Client: How does a nanobody grip a site that mixes greasy and aromatic side chains with acidic ones, many of them on loops? My target is a SnoaL-like domain-containing protein from Cyanobacteriota.

Target: MLSSQSSKSVDDLGDFTIEGISEATILQYFQSLNAGDFDATAALFAEDGVMHPPFESEIVGRDAIATYLKQEAQDIKAYPRQGIAETLENGEIQFQVTGKAQTSWCGVNVLWQFILNQQKQILYIKIKLLASPQELLNLRR

Starting nanobody: QLQLVESGGGLVQAGGSMRLSCAASRNVNIFLMGWHRQAPGKQRELVAKISDGITDYADSVKGRFTISRDNTKNTVYLQMNSLKVEDTAVYYCAALAASGFKTYWGQGTQVTVSS

Co-folded model of the target and the binder:
Amino acid sequence: MLSSQSSKSVDDLGDFTIEGISEATILQYFQSLNAGDFDATAALFAEDGVMHPPFESEIVGRDAIATYLKQEAQDIKAYPRQGIAETLENGEIQFQVTGKAQTSWCGVNVLWQFILNQQKQILYIKIKLLASPQELLNLRR
Amino acid sequence: QLQLVESGGGLVQAGGSMRLSCAASRNVNIFLMGWHRQAPGKQRELVAKISDGITDYADSVKGRFTISRDNTKNTVYLQMNSLKVEDTAVYYCAALAASGFKTYWGQGTQVTVSS
């Protein structure tokens, strides 16, 4: 039993994990986002990093991303569950992470697609909303 | 800013049927629409939701209620059949916009089911 500080169980309650993803930048993205620390979230991006929210124009740069998150993400909790990583030919690393996000009235299925540079900063994230769990199962390459 | 306008509520006898409508005030990208209800003295509860043809229902209404959506008009409908007195509530339309996970609520429409 790997219990820590809180109400003790066999679960990893004090340990944030995503099956198939060990990259600290990805874990910190979700941890800071869920904590509402949007300046910390934006700091994980490269200076000219890009966020592509669902069905919207891309947002470029840390300051613009932080501003967007402060306006739009206050009431969202992300629950990533699993993902895969792939090293691209140019040395960048792509991650596809799937899970749910909780809004004020419903949960939704989400695919987060990250590209990190060799310094492990987020160059690009695309966020896709999925209508059904079956879409999560069909997101194999 | 998106406004949601509900219509179709009113008084109906138990065992009867009623159709609610909810229209978005303008054509924006809405990912998901749904209905909640709040009975007197109770918390608001999800009744049904729909996205891209995929539907989900609360157990208490399954088989009796049907949600549908006209994407060309950003309008959602709730067909309520075999109504029971316990279905009496204010019914609220909700929408989740694609951008930023913004949530919108209607002002509600009263449904009263009499025995």

Consultant: It has to cover nonpolar surface without stranding charges away from water. Here the target offers P54, F55, I76, W105, V108 and L129, alongside acidic E56 and E72. Numbering is sequential along each chain, with no antibody scheme. All structures and binding outcomes here are computed, not measured. Each step edits the best design so far, and only improvements are carried forward.

Client: Is weaker binding predicted with T to W at position 103?

Consultant: Yes, much weaker binding is predicted. This CDR3 threonine rests against target W105, and the variant has no reliable pose. Tryptophan is probably too bulky here.

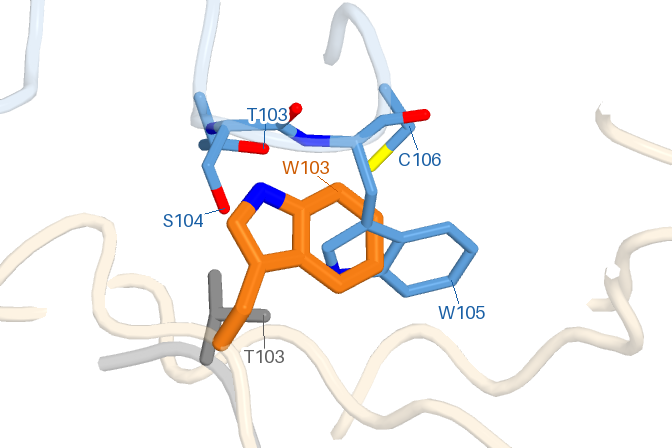
T to W at position 103, overlaid on the earlier pose near target T103, W105 and C106, with the old side chain gray, the new orange and the target's residues blue. Only one of the repeated predictions is pictured each time, with dashes for its possible hydrogen bonds; the text goes by what most predictions agree on, which may be fewer bonds.

Client: Is predicted binding gained or reduced with S to L at position 51 plus F to L at position 101?

Consultant: Reduced, in the prediction. S51 in CDR2 only grazes target A131, while F101 in CDR3 lies against target I76. The variant cannot be placed confidently, and neither edit can be blamed alone.

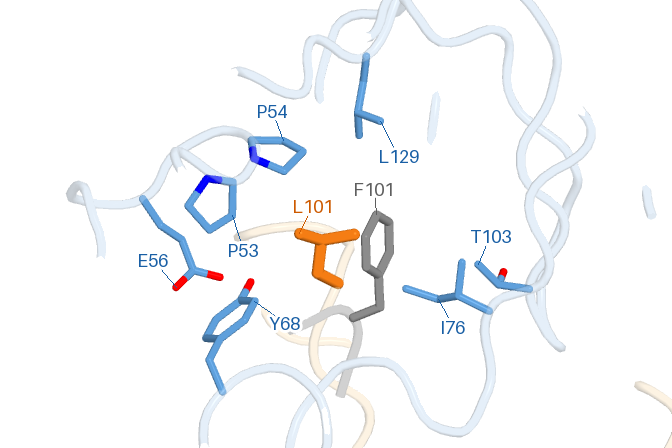
F to L at position 101, near target P54, I76 and L129.

Client: Quick check on L to Y at position 32 with F to Y at position 101: gain, loss, or wash?

Consultant: A predicted loss. L32 in CDR1 sits against target W105 and C106, and binder F101 against target I76. Tyrosines may bring unwelcome bulk or polarity to either contact, but no dependable pose shows which.

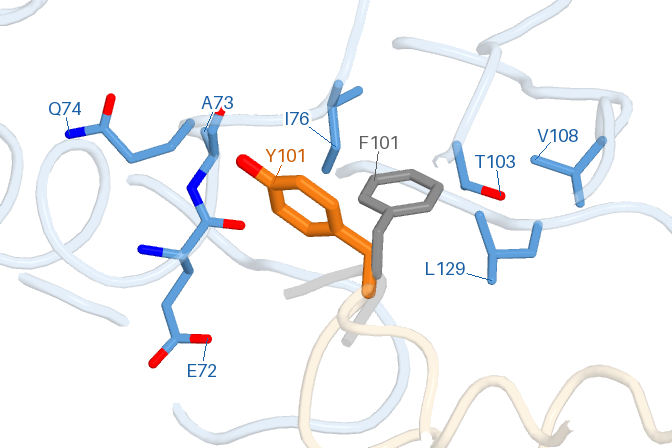
F to Y at position 101, overlaid on the earlier pose near target E72, I76 and V108.

Client: Should I expect D to K at position 52 to boost binding?

Consultant: No, expect a decline. D52 in CDR2 lies near the like-charged target E135, so reversing its charge sounds helpful. Yet the variant has no clear pose, and the contacts don't explain why.

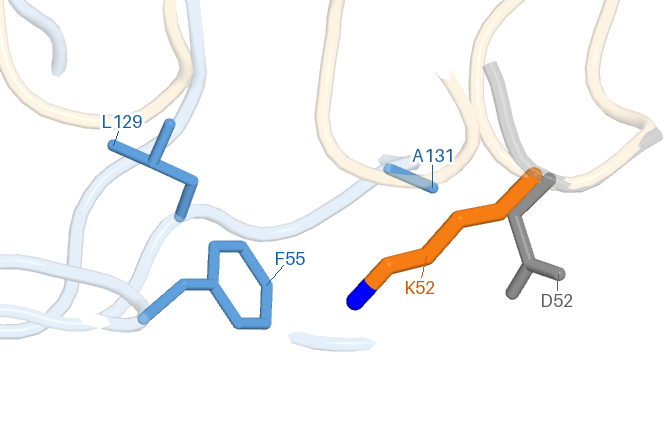
D to K at position 52, overlaid on the earlier pose near target F55, L129 and A131.

Client: Do A to K at position 94 and G to K at position 100 leave the computed affinity intact?

Consultant: No, predicted affinity drops sharply. In CDR3, A94 nestles against target W105 and G100 brushes target I76. No convincing pose remains. Either spot may lack room for a long, charged side chain.

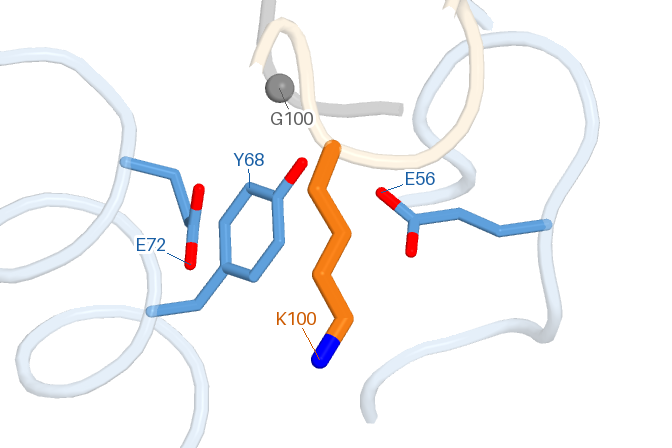
G to K at position 100, near target E56, Y68 and E72.

Client: Is A to T at position 95, with F to Y at position 101, expected to strengthen binding?

Consultant: No, modelled binding gets weaker. A95 in CDR3 hardly reaches target W105, and the variant's placement is uncertain. Both variants with binder Y101 fare worse, so its hydroxyl may suit target I76 poorly, though neither isolates that edit.

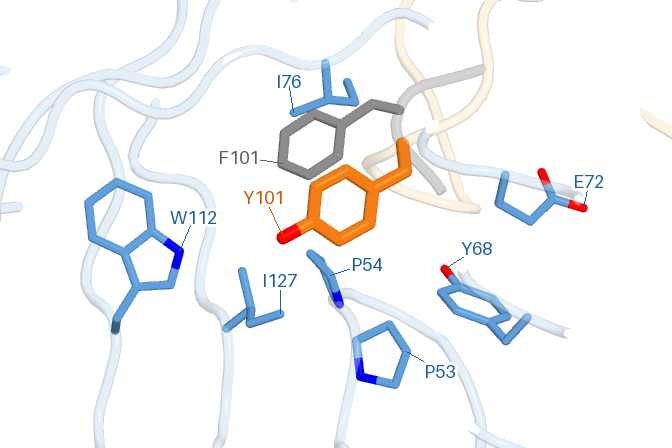
F to Y at position 101, near target P54, Y68 and I76.

Client: Would weaker binding be expected from G to E at position 100?

Consultant: Yes, weaker binding is predicted. The glycine skims target I76, while the glutamate variant has no trustworthy pose. Added bulk, lost backbone freedom or the site's acidic residues could be responsible.

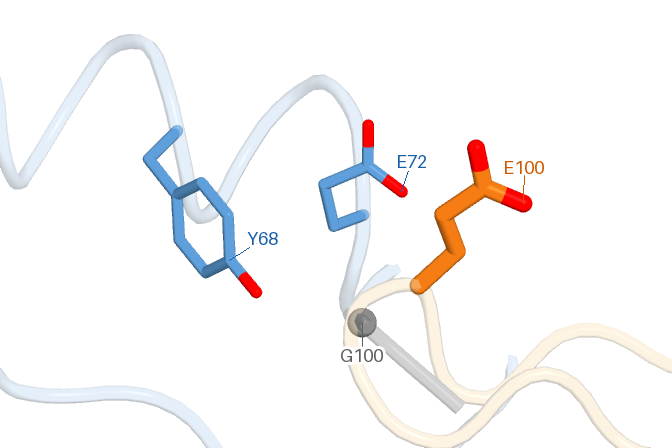
G to E at position 100, overlaid on the earlier pose near target Y68 and E72.

Client: Is modelled binding gained or reduced with S to L at position 51 and T to Y at position 103?

Consultant: Greatly reduced, by prediction, with no reliable pose. Binder S51 has only its faint contact with target A131, whereas binder T103 leans on target W105. As with tryptophan, I suspect crowding at 103, but the leucine may contribute.

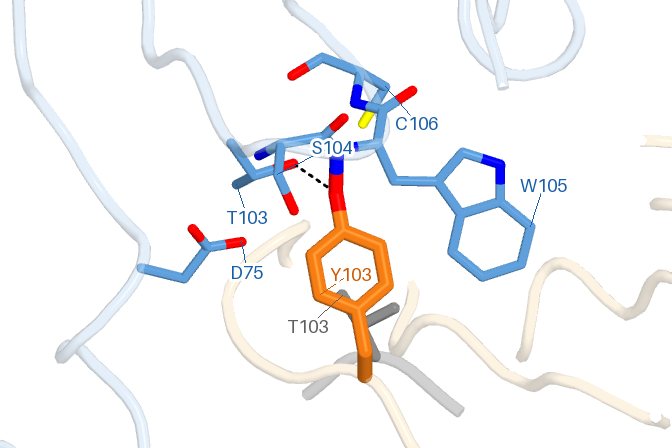
T to Y at position 103, near target T103, W105 and C106.

Client: Gain, loss, or wash for F to L at position 31?

Consultant: A predicted gain, so it is carried forward. F31 in CDR1 lies against target L129 and L130, while leucine merely grazes target L136, and the pose shifts. Binder K49 moves its hydrogen bond from the backbone of target G107 to that of W105, and settles against target W105 and L137. Binder D52 leaves target E135, and binder L96 loses target T103. The smaller side chain may allow a better overall seating.

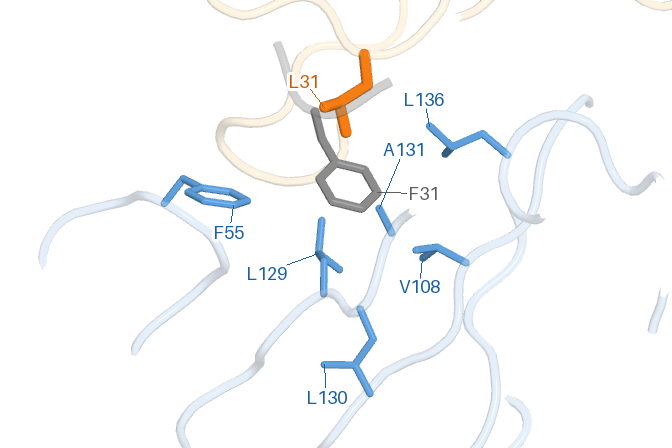
F to L at position 31, near target L129, L130 and L136.

Client: Should I expect a boost from K to N at position 102?

Consultant: No, expect a steep decline. In the best design so far, this CDR3 lysine lies along target E72 and forms a salt bridge with it. The variant has no dependable pose, plausibly because short, neutral asparagine cannot replace that pairing.

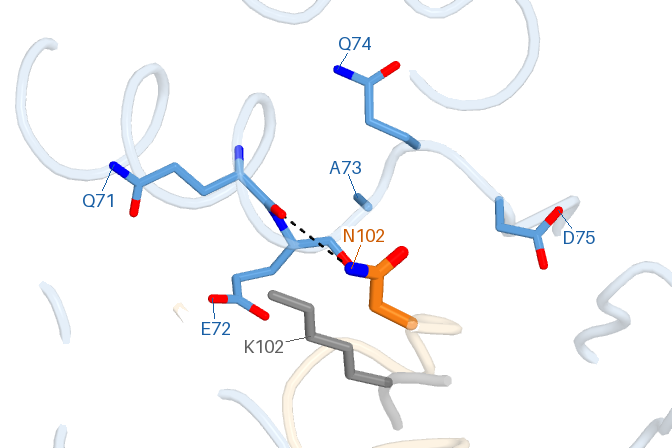
K to N at position 102, near target Q71, E72 and D75.

Client: Does F to W at position 101 leave the predicted affinity intact?

Consultant: No, computed affinity falls a long way. Binder F101 now sits among target I76, A101, T103, V108 and L129. The variant cannot be placed confidently, and the larger ring probably overfills this pocket.

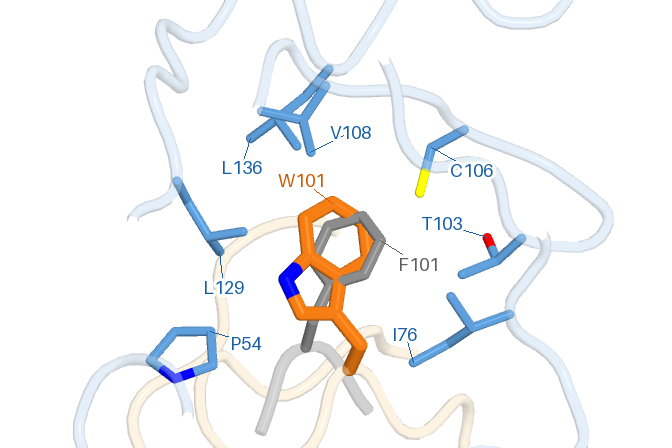
F to W at position 101, near target I76, V108 and L129.

Client: Does S to V at position 99 strengthen the modelled binding?

Consultant: No, predicted binding weakens. This CDR3 serine hydrogen-bonds to target E56, which valine can only rest against. Binder G100 also loses its backbone hydrogen bond with target P54, and binder D56 and K102 lose packing against target L139 and E72, respectively. The hydroxyl seems to help position the loop.

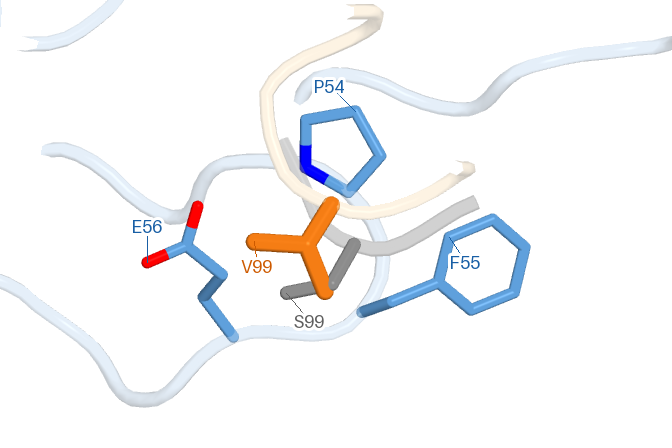
S to V at position 99, near target P54, F55 and E56.

Client: Is weaker binding expected with S to D at position 51 and F to L at position 101?

Consultant: No, better binding is predicted, and both edits stay. Binder S51 touches target P133 and L137, while aspartate has no steady partner. Binder L101 keeps target V108 and L129, trading the other pocket contacts for P54, and binder L31 reaches target L129. Binder K49 and I54 let go of target L137, and binder D56 of target L139. The fit may improve around L129, but neither edit earns sole credit. The same leucine fared worse earlier, alongside binder L51 and F31.

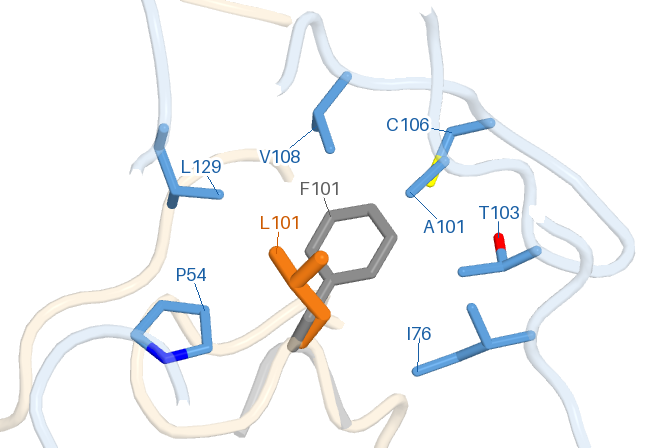
F to L at position 101, near target P54, V108 and L129.

Client: Is predicted binding gained or reduced with A to I at position 95?

Consultant: Reduced, as modelled. Both side chains only brush target W105, so the contacts leave this unexplained.

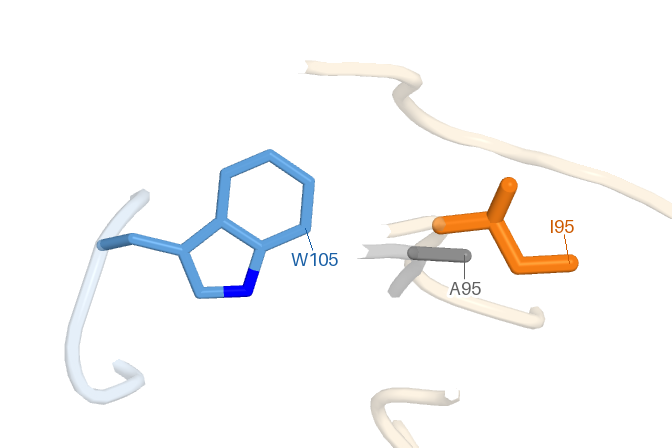
A to I at position 95, near target W105.

Client: And L to A at position 32: gain, loss, or wash?

Consultant: A large predicted gain, and the edit is kept. Alanine gives up leucine's contact with target C106 but still meets target W105, while binder L31 gains target V108. Trimming the side chain may let CDR1 sit closer.

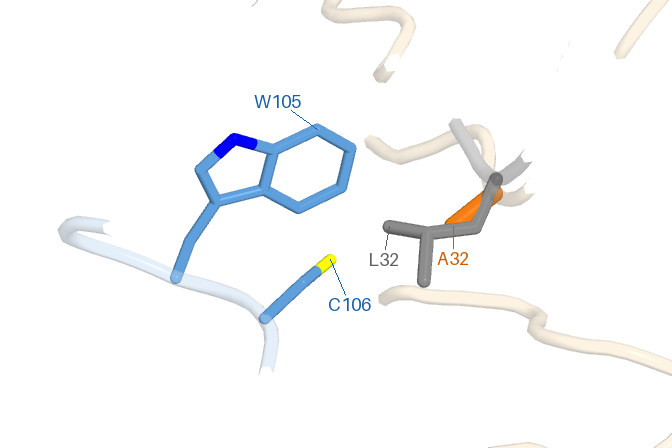
L to A at position 32, near target W105 and C106.

Client: Should I expect G to R at position 100 to boost binding?

Consultant: No, expect a large decline. Arginine forms salt bridges with target E56 and E72, but glycine's backbone hydrogen bond with target P54 disappears. Since glutamate also fares worse, as does lysine in a paired edit, glycine's size or flexibility probably matters more than charge.

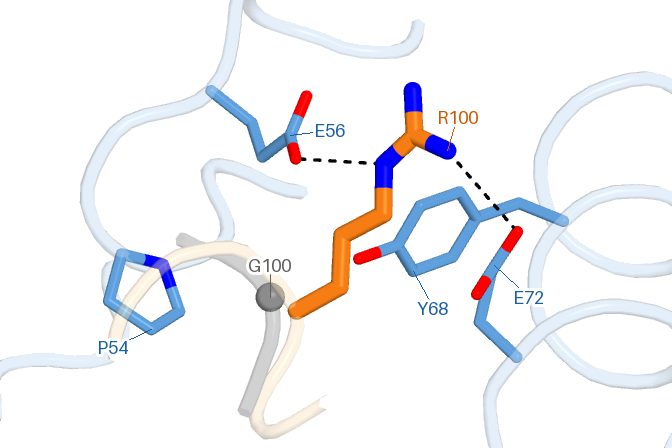
G to R at position 100, near target P54, E56 and E72.

Client: Which design comes out best overall?

Consultant: The one combining F to L at position 31, L to A at position 32, S to D at position 51 and F to L at position 101. It is predicted to bind far better than the start, with a confidently modelled interface.

Its sequence: QLQLVESGGGLVQAGGSMRLSCAASRNVNILAMGWHRQAPGKQRELVAKIDDGITDYADSVKGRFTISRDNTKNTVYLQMNSLKVEDTAVYYCAALAASGLKTYWGQGTQVTVSS

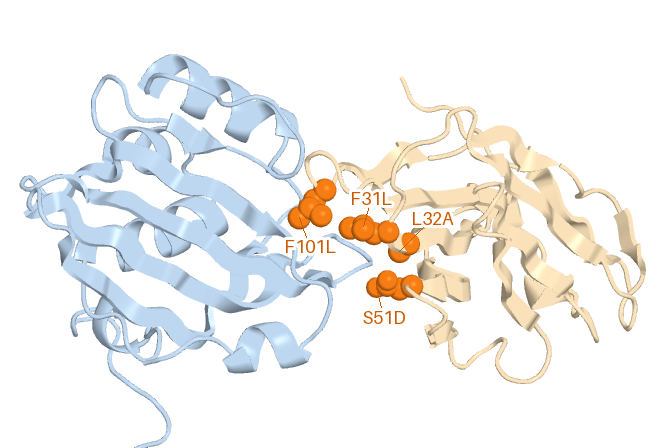
The whole final complex, with the target pale blue, the binder pale orange and side chains that differ from the start as orange spheres.

Client: So what does this target want from a binder?

Consultant: The predictions favor enclosing target W105 with binder A32, H36, K49, A94, L96 and T103, with K49 and T103 supplying hydrogen bonds. They favor leucines at binder positions 31 and 101 for the target's V108 and L129 patch. Along the target loop from P54 to E56, they favor small binder residues: A98 against F55, serine at 99, and glycine at 100 bonding to the P54 backbone. Lysine is preferred at binder position 102, probably to pair with target E72.

On the binder, they argue against large aromatics at 103, tryptophan at 101, valine at 99, isoleucine at 95, lysine at 52 and charged replacements for G100, even when a new salt bridge is on offer.